The target is the N-terminal domain of the co-chaperone DjlA from Neisseriaceae, and the binder is a nanobody. Residues are numbered sequentially along each chain.

Target: MRTYASDSPEAMARIVCMCIMADSDIDASEFAELQPALYEAIGLNQQEFMTVLAHYLEDIVSDTQGQRINLLQPERVNTLLQEVNGRSERVNTLATALRICKSDNALNNAELALFRHIMQHWQLDLTDLEIEVSLA

Starting nanobody: QVQLVESGGGLVQPGGSLRLSCAASGFTLKKSFEYWVRQAPGKGPEWLSHMNQPNGSAKYTDSVKGRFTISRDNAKNTLYLQMNSLKPDDTAVYYCVALQAHPDADAYWGQGTQVTVSS

In silico complex, binder last:
């Protein structure tokens, strides 16, 4: 898994990609169809966002080494979360991920568990977010 | 049973062309993230291209951009790599890779096909 600069748009976008992949049956064409307005707050255009996705997927394949791996294992998730340290960047990242994941359907159990983990790790609560989500 | 099978490799002269095929069985390629990867002797893997259709932009590493074209035939469940203007530096074993990530990530690799570019 490659390293991005702390609080960079790339570090934030990779976390958003991870959250979207917690939803089952998403392929790369569905990422390409996301309206850029949904991740505009991260500061990347579509080409830059898709580049982050491509690099994330390459790093995942390299990590598997022919074995199944769990992308949502807490240690793996926390490694990505360590690259976003500013409070506004953390709120922006999580709000962007929630906006995208809720655009089609209610969050599934895996998405809910992932968002709770991120909120605990980043010490955020629902009052920090403008998006109302039943996480209780 | 999930399987990827590459074919179409061989010996070719510099400036020549080859088309590699990767036939998938046991899953639908369209629903995965697909790559072509090559490994030259004594070197690490090089990620050549990322297949992301239907909306049209494949990504290529700089060393093959403009010379190689990735494509997919959904009816045949097959990924292709068209390689033009081949150079000796393109000599490697070429693998197709399909990643399924929901949220358990399974990467499936073919056995590879040898491409040798030599006079």
């Amino acid at each position: 898994m490659r390293t991005y600069a702390s609080d960079s748009p790339e570090a934030m976008a990779r976390i958003v990609c991870m959250c979207i992949m917690a939803d089952s049956d998403i392929d790369a064409s569905e990422f390409a169809e996301l309206q850029p307005a949904l991740y505009e707050a991260i500061g990347l255009n579509q080409q830059e966002f898709m580049t982050v996705l491509a690099h994330y997927l390459e790093d995942i394949v390299s990590d598997t080494q022919g074995q199944r791996i769990n992308l949502l294992q807490p240690e793996r998730v926390n490694t990505l979360l360590q690259e976003v340290n500013g409070r506004s960047e953390r709120v922006n990242t999580l709000a962007t991920a929630l906006r995208i994941c809720k655009s089609d359907n209610a969050l599934n159990n895996a998405e809910l568990a992932l968002f709770r983990h991120i909120m605990q790790h980043w010490q955020l609560d629902l009052t920090d977010l403008e998006i109302e989500v039943s996480l209780a | 049973q999930v399987q990827l099978v590459e074919s179409g490799g061989g010996l070719v002269q510099p400036g020549g062309s080859l088309r590699l095929s990767c036939a998938a069985s046991g899953f639908t390629l369209k629903k995965s993230f697909e790559y072509w990867v090559r490994q030259a002797p004594g070197k690490g893997p090089e990620w050549l291209s990322h297949m992301n259709q239907p909306n049209g932009s494949a990504k290529y590493t700089d060393s093959v951009k403009g010379r190689f074209t990735i494509s997919r035939d959904n009816a045949k469940n097959t990924l292709y790599l068209q390689m033009n203007s081949l150079k000796p530096d393109d000599t490697a074993v070429y693998y197709c890779v399909a990643l399924q990530a929901h949220p358990d990530a399974d990467a499936y690799w073919g056995q590879g096909t040898q491409v040798t570019v030599s006079s």

All structures here are models, and all binding effects are predictions computed from those modelled interfaces; nothing is measured, and whether any design really binds is unknown.

## Variant 1: Asp104Gly

The first mutation replaces Asp104, in CDR3, with glycine. In the starting design, Asp104 packs against the target's Arg68, in a loop, and forms a salt bridge with it.

As a result of Asp104Gly, predicted affinity decreases, and the starting design remains the current lead. The model does not place Gly104 confidently, so its new contacts cannot be read. The likely reason is charge: glycine has no acidic group to pair with Arg68.

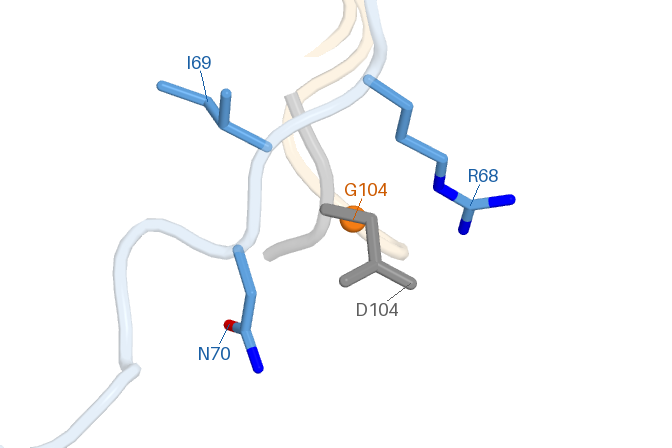
Asp104Gly beside target residues Arg68, Ile69 and Asn70, with the old side chain in gray, the new one in orange and the target in blue. Each close-up shows one of several predicted models, with close polar atoms joined by dashes; the text counts only contacts that most of the models share.

## Variant 2: Asn52Phe and Leu99Ile

This variant carries two mutations. Asn52, in CDR2, packs on the target's Ala28. Leu99, in CDR3, packs on the helical residues Leu57, Ile60 and Val61.

The double variant is predicted to be a far stronger binder than the starting design, and it becomes the current lead. Phe52 now packs on Leu53 and Ala54, while Ile99 keeps Leu57 and Val61 but loses Ile60. Elsewhere, Lys31 gains a backbone hydrogen bond with Ala28. A plausible reason is that a large aromatic ring suits this greasy helical surface better than a polar asparagine, though the two mutations are not separated.

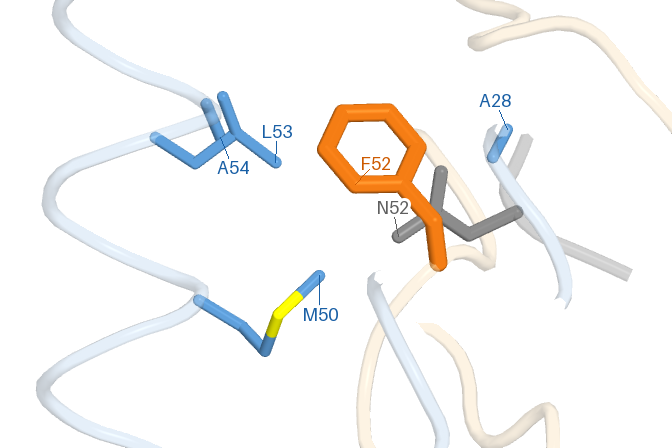
Asn52Phe beside target residues Ala28, Met50, Leu53 and Ala54.

## Variant 3: Lys30Leu, Phe52His and Pro54Ile

Three mutations enter together. Lys30, in CDR1, only grazes the target's Ala28 and Ser29. Phe52 packs on Leu53 and Ala54, and its CDR2 neighbor Pro54 packs on Gln46, Gln47 and Met50.

Lys30Leu, Phe52His and Pro54Ile on the target: probable impairment, and a large one by prediction. The current lead stays. None of the three new residues is placed confidently, so the contacts do not explain the result. Histidine is more polar than phenylalanine and may suit the apolar patch less well, but the loss cannot be assigned to one mutation.

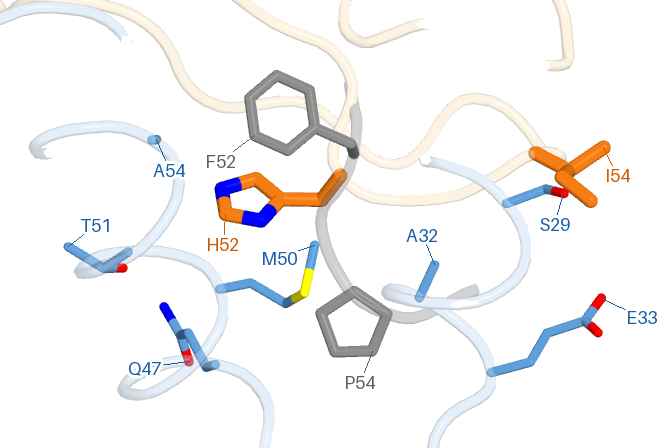
Phe52His and Pro54Ile beside target residues including Gln47, Met50, Thr51 and Ala54.

## Variant 4: Phe33Pro and Tyr35Phe

Both mutations fall in CDR1. Phe33 packs on five target residues: Met21, Ala28, Phe31, Leu53 and Leu57. Tyr35 packs on Ala54, Leu57 and Glu58, and its side chain hydrogen-bonds to the backbone of Ala54.

With Phe33Pro and Tyr35Phe, the overall complex seems much more loosely bound in the prediction, and the current lead is kept. Pro33 retains only Leu57. Phe35 packs on Leu57, Glu58 and Val61, without the hydrogen bond. The binder also shifts on the target. The smaller, non-aromatic proline probably fills the pocket poorly, but the missing tyrosine hydroxyl may contribute as well.

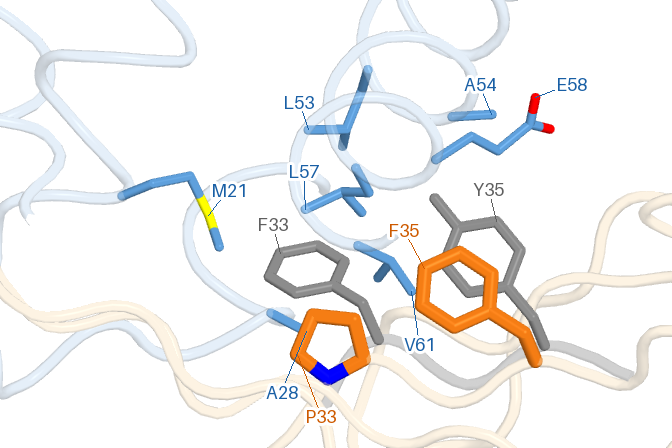
Phe33Pro and Tyr35Phe beside target residues including Met21, Ala28, Leu57 and Glu58.

## Variant 5: Phe33Gln and Pro54Val

Here Phe33, with its five apolar partners, becomes glutamine. Pro54, which packs on Gln46, Gln47 and Met50, becomes valine.

As a result of Phe33Gln and Pro54Val, predicted affinity decreases sharply, and the current lead does not change. Neither new residue is placed with confidence, so the model offers no replacement contacts to examine. One likely factor is polarity: glutamine's amide is a poor match for a pocket lined by Met21, Phe31 and Leu57. The share due to Pro54Val is unknown.

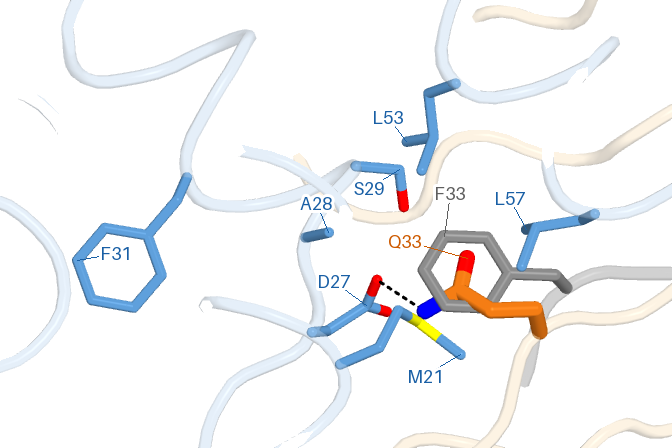
Phe33Gln beside target residues including Met21, Ala28, Phe31, Leu53 and Leu57.

## Variant 6: Gln53Arg, Asp104Trp and Ala107Gln

Gln53, in CDR2, makes only glancing contact with the target in the current lead. Asp104 uses its backbone to hydrogen-bond to Arg68. Ala107, also in CDR3, packs on Val61 and Ile69.

The triple variant is predicted to be a far weaker binder than the current lead, which stands. Arg53 holds no lasting contact. Trp104 packs on Arg68, Ile69 and Asn70, and Gln107 packs on Val61 and Gly66 and hydrogen-bonds to Thr64. These added contacts accompany a shifted pose in which Phe33 loses Met21 and Phe31. The bulkier CDR3 side chains may force that shift, though no single mutation can be blamed.

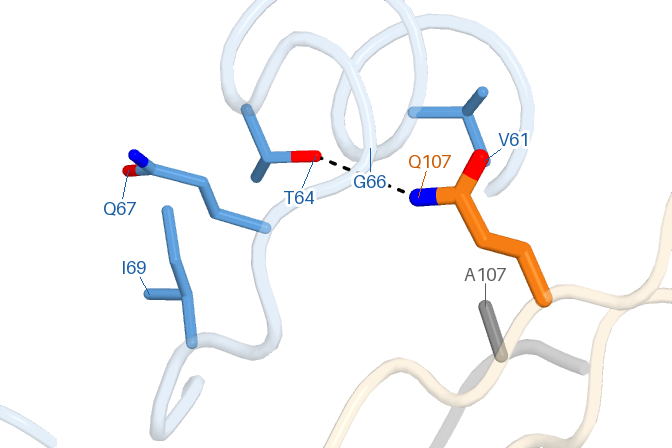
Ala107Gln beside target residues Val61, Thr64, Gly66, Gln67 and Ile69.

## Variant 7: Lys30Tyr and Tyr35Gly

Lys30 skims Ala28 and Ser29 at the edge of the interface. Tyr35 is more engaged, packing on Ala54, Leu57 and Glu58 and hydrogen-bonding to the backbone of Ala54.

Lys30Tyr and Tyr35Gly on the target: probable impairment, again predicted to be large, so the current lead carries on. Tyr30 touches the same two residues just as lightly, whereas Gly35 has no lasting contact. Glycine lacks both the ring and the hydroxyl of tyrosine, which probably accounts for much of the loss, although the mutations are not tested apart.

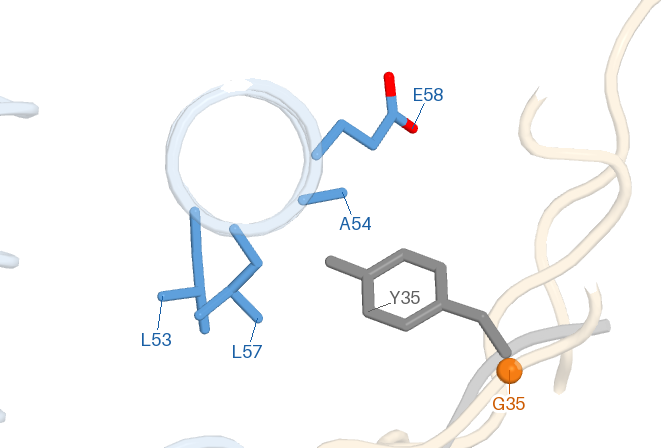
Tyr35Gly beside target residues Leu53, Ala54, Leu57 and Glu58.

## Variant 8: Ala105Ile

This single mutation is in CDR3. Ala105 forms a backbone-to-backbone hydrogen bond with the target's Ile69 and packs on Leu71, both in a loop.

With Ala105Ile, the overall complex seems more loosely bound by prediction, and the current lead remains. Ile105 packs on Met18, Met21, Leu71 and Leu72, but its backbone now pairs with Leu71 instead of Ile69. Phe52 also loses Leu53. The branched side chain perhaps fits only by displacing the original pairing, so more apolar contact does not bring a better prediction.

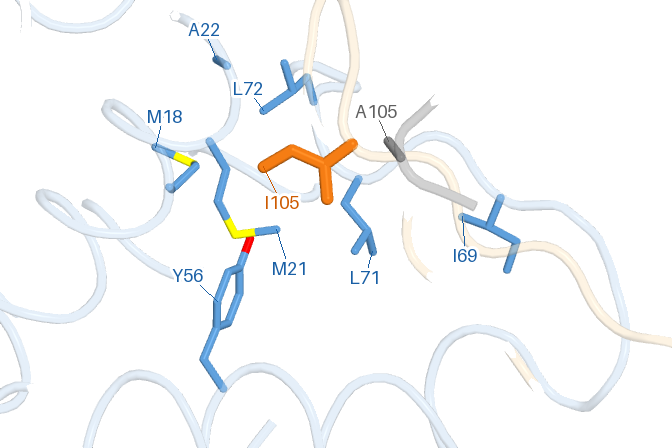
Ala105Ile beside target residues including Met18, Met21, Ile69, Leu71 and Leu72.

## Variant 9: Ala105Leu

The same alanine, still bonded to Ile69 and packed on Leu71 in the current lead, is now changed to leucine.

As a result of Ala105Leu, predicted affinity increases, and this variant becomes the current lead. Leu105 keeps the backbone hydrogen bond with Ile69 and packs on both Ile69 and Leu71. Leucine and isoleucine are equally large and greasy, so the difference probably lies in shape: leucine adds apolar contact without disturbing the backbone pairing.

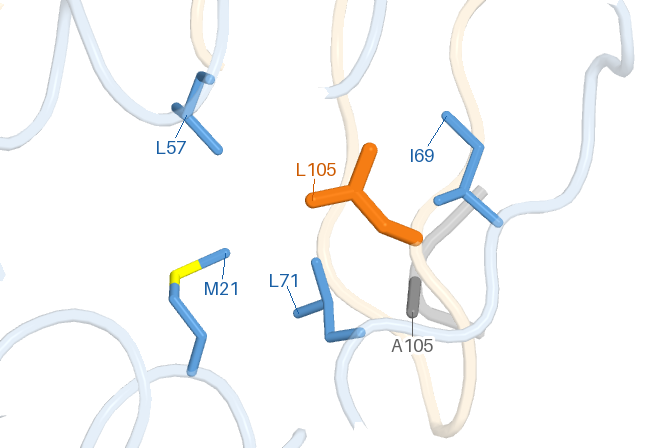
Ala105Leu beside target residues Met21, Leu57, Ile69 and Leu71.

## Variant 10: Ser32Pro, Ile99Ala and Ala101Ile

Ser32, in CDR1, lightly touches Ala28. Ile99 packs on Leu57 and Val61, and Ala101, also in CDR3, comes only marginally close to Met21 and Ile26.

This variant is predicted to be a far weaker binder than the current lead, which is retained. Pro32 and Ala99 have no lasting target contact, while Ile101 packs on Met21. The binder shifts, and Gln53 loses a hydrogen bond to Thr51. Alanine is probably too small to replace Ile99 against the helix, but the effects of the three mutations remain entangled.

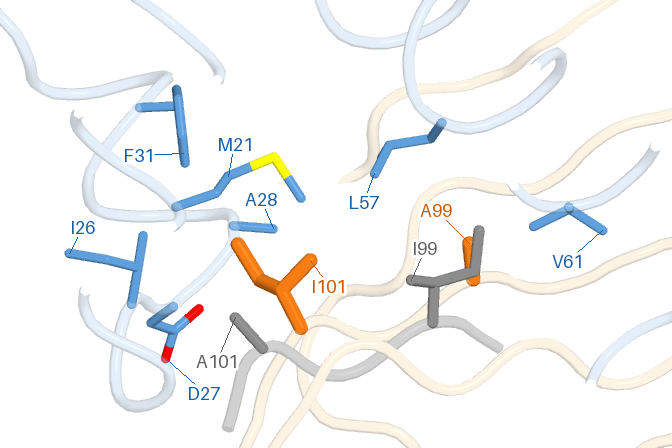
Ile99Ala and Ala101Ile beside target residues including Met21, Ile26, Leu57 and Val61.

## Variant 11: Phe33Leu

Phe33 is changed alone this time. It still packs on Met21, Ala28, Phe31, Leu53 and Leu57.

Phe33Leu on the target: probable impairment, large in the prediction, with the current lead unchanged. Leu33 keeps only Ala28 and Leu57. Hydrogen bonds from Lys31 to Ala28 and from Gln53 to Thr51 are also lost. Since leucine is itself apolar, greasiness alone seems insufficient here; the breadth of the aromatic ring probably matters.

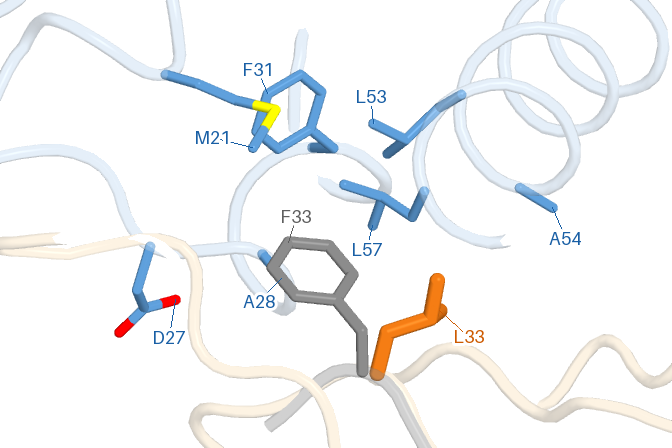
Phe33Leu beside target residues including Met21, Ala28, Phe31, Leu53 and Leu57.

## Variant 12: Lys30Ser, Ala101Leu and Pro103Gly

All three starting residues are weakly engaged. Lys30 grazes Ala28, Ala101 lies near Met21 and Ile26, and Pro103, in CDR3, has no lasting contact.

With Lys30Ser, Ala101Leu and Pro103Gly, the overall complex seems more tightly bound in the prediction, and the triple variant becomes the current lead. Ser30 still only grazes Ala28. Leu101 packs on Met21, and Gly103 lightly touches Asp23, Ser24, Asp25 and Leu71. The clearest new contact is leucine's apolar side chain against methionine, a likely but unisolated contributor.

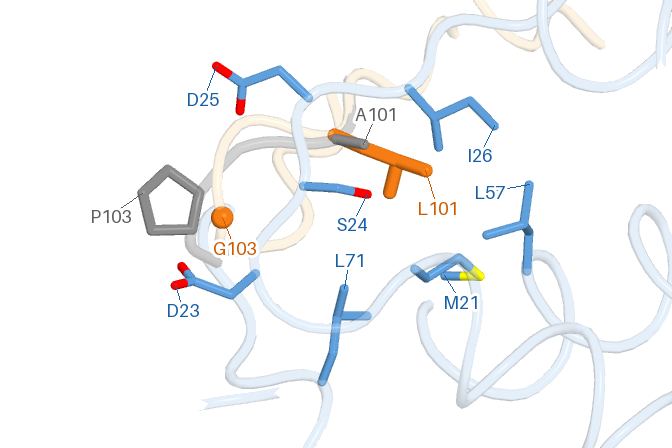
Ala101Leu and Pro103Gly beside target residues including Met21, Asp23, Ser24, Asp25 and Leu71.

## Variant 13: Gln53Gly

Gln53, in CDR2, hydrogen-bonds to the target's Thr51 in the current lead. Glycine replaces it, with no other mutation.

As a result of Gln53Gly, affinity is predicted to decrease strongly, so the current lead holds its place. Gly53 has no lasting contact. Phe52 turns to Ala28, Phe31 and Ala32, while Lys31 loses both its packing on Asp27 and its backbone hydrogen bond with Ala28. Glycine has no side chain to replace glutamine's polar one, which probably explains part of the loss.

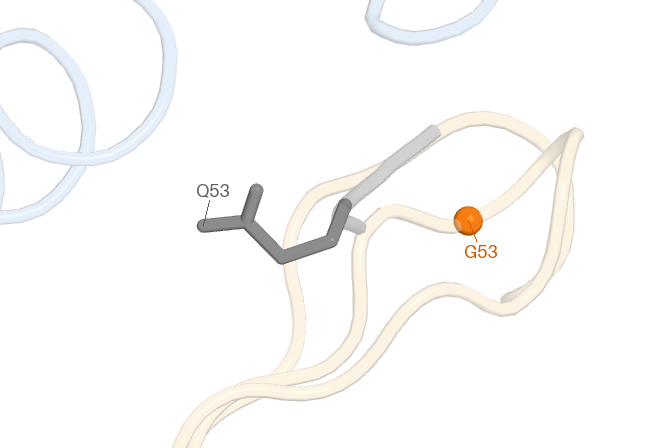
Gln53Gly, with the old binder laid onto the new pose and no target residue close enough to be drawn.

## Variant 14: Gln53Gly and Pro54Asp

Gln53Gly returns, again removing the side chain that bonds to Thr51. It is joined by Pro54Asp, at a position that packs on Gln46, Gln47 and Met50.

The double variant is predicted to be no different from the current lead in binding, and it is not carried forward. Gly53 grazes Ala28, Ser29 and Ala32, and Asp54 has no lasting contact. The contacts do not explain why this pair fares so much better than Gln53Gly alone; Asp54 appears to offset the loss in some way the model does not show.

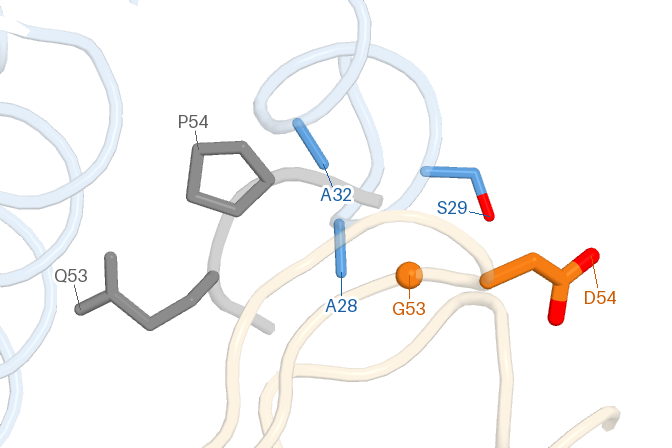
Gln53Gly and Pro54Asp beside target residues Ala28, Ser29 and Ala32, with the old binder laid onto the new pose.

## Variant 15: Gln53Gly, Ser57Asp and Ala107Asn

Gln53Gly appears with two other mutations. Ser57, in CDR2, has no lasting contact. Ala107 packs on Val61 and shares a backbone-to-backbone hydrogen bond with Gln67.

Gln53Gly, Ser57Asp and Ala107Asn on the target: probable impairment, predicted to be large, and the current lead stays. Gly53 and Asp57 make no lasting contact. The Asn107 side chain hydrogen-bonds to the backbone of Gly66 and Gln67, and the residue packs on Ile69. The pose shifts, and Phe33 loses Asp27 and Ala28. Losing Gln53's side chain probably contributes, as it does alone, but the other mutations may add to the effect.

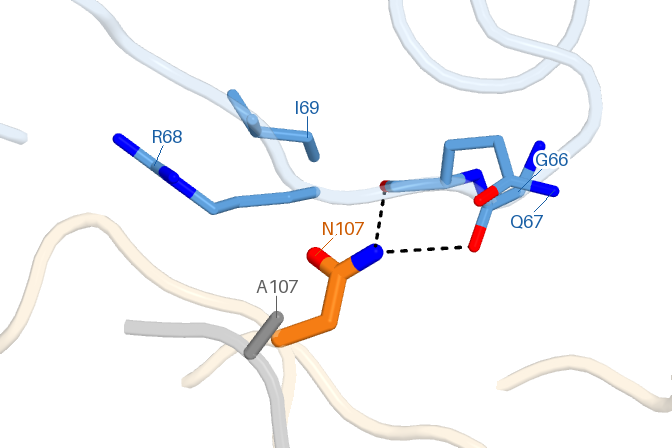
Ala107Asn beside target residues Gly66, Gln67, Arg68 and Ile69, with the old binder laid onto the new pose.

## The overall best and what the target wants

The best design overall is the variant with Lys30Ser, Ala101Leu and Pro103Gly, which also carries Asn52Phe, Leu99Ile and Ala105Leu. It is predicted to bind far better than the starting design.

Final nanobody: QVQLVESGGGLVQPGGSLRLSCAASGFTLSKSFEYWVRQAPGKGPEWLSHMFQPNGSAKYTDSVKGRFTISRDNAKNTLYLQMNSLKPDDTAVYYCVAIQLHGDLDAYWGQGTQVTVSS

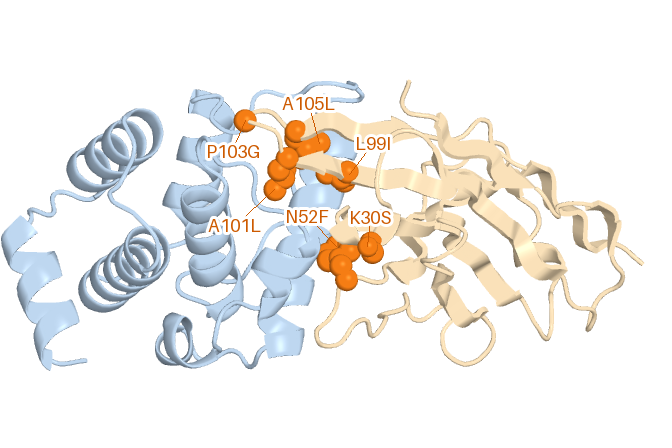
The whole final complex, with the target in pale blue, the binder in pale orange and the side chains that differ from the start as orange spheres.

The predictions favor a binder that covers the target's apolar helical face and also pairs with the neighboring loop. Position 33 carries much of the interface and wants phenylalanine: leucine alone is costly, and proline and glutamine fare badly in combinations. Tyrosine at 35 looks valuable for its packing and hydrogen bond, though its replacements are never isolated. Phenylalanine at 52 and isoleucine at 99 arrive together in a much improved variant; histidine and alanine there appear only in losing combinations.

Along the loop, an acid at 104 suits Arg68, and its loss alone is unfavorable. Position 105 prefers leucine, which keeps the backbone pairing with Ile69, over isoleucine, which moves it. Leucine at 101 is promising against Met21 but unproven on its own. Small alanine at 107 seems safer than glutamine or asparagine, again only from combined mutations.

Glutamine at 53 is best kept unless position 54 changes too, since aspartate there appears to compensate for glycine at 53. In general, the predictions advise against shrinking the central aromatics, placing polar groups against the greasy helices, or adding bulk that shifts the binder's pose.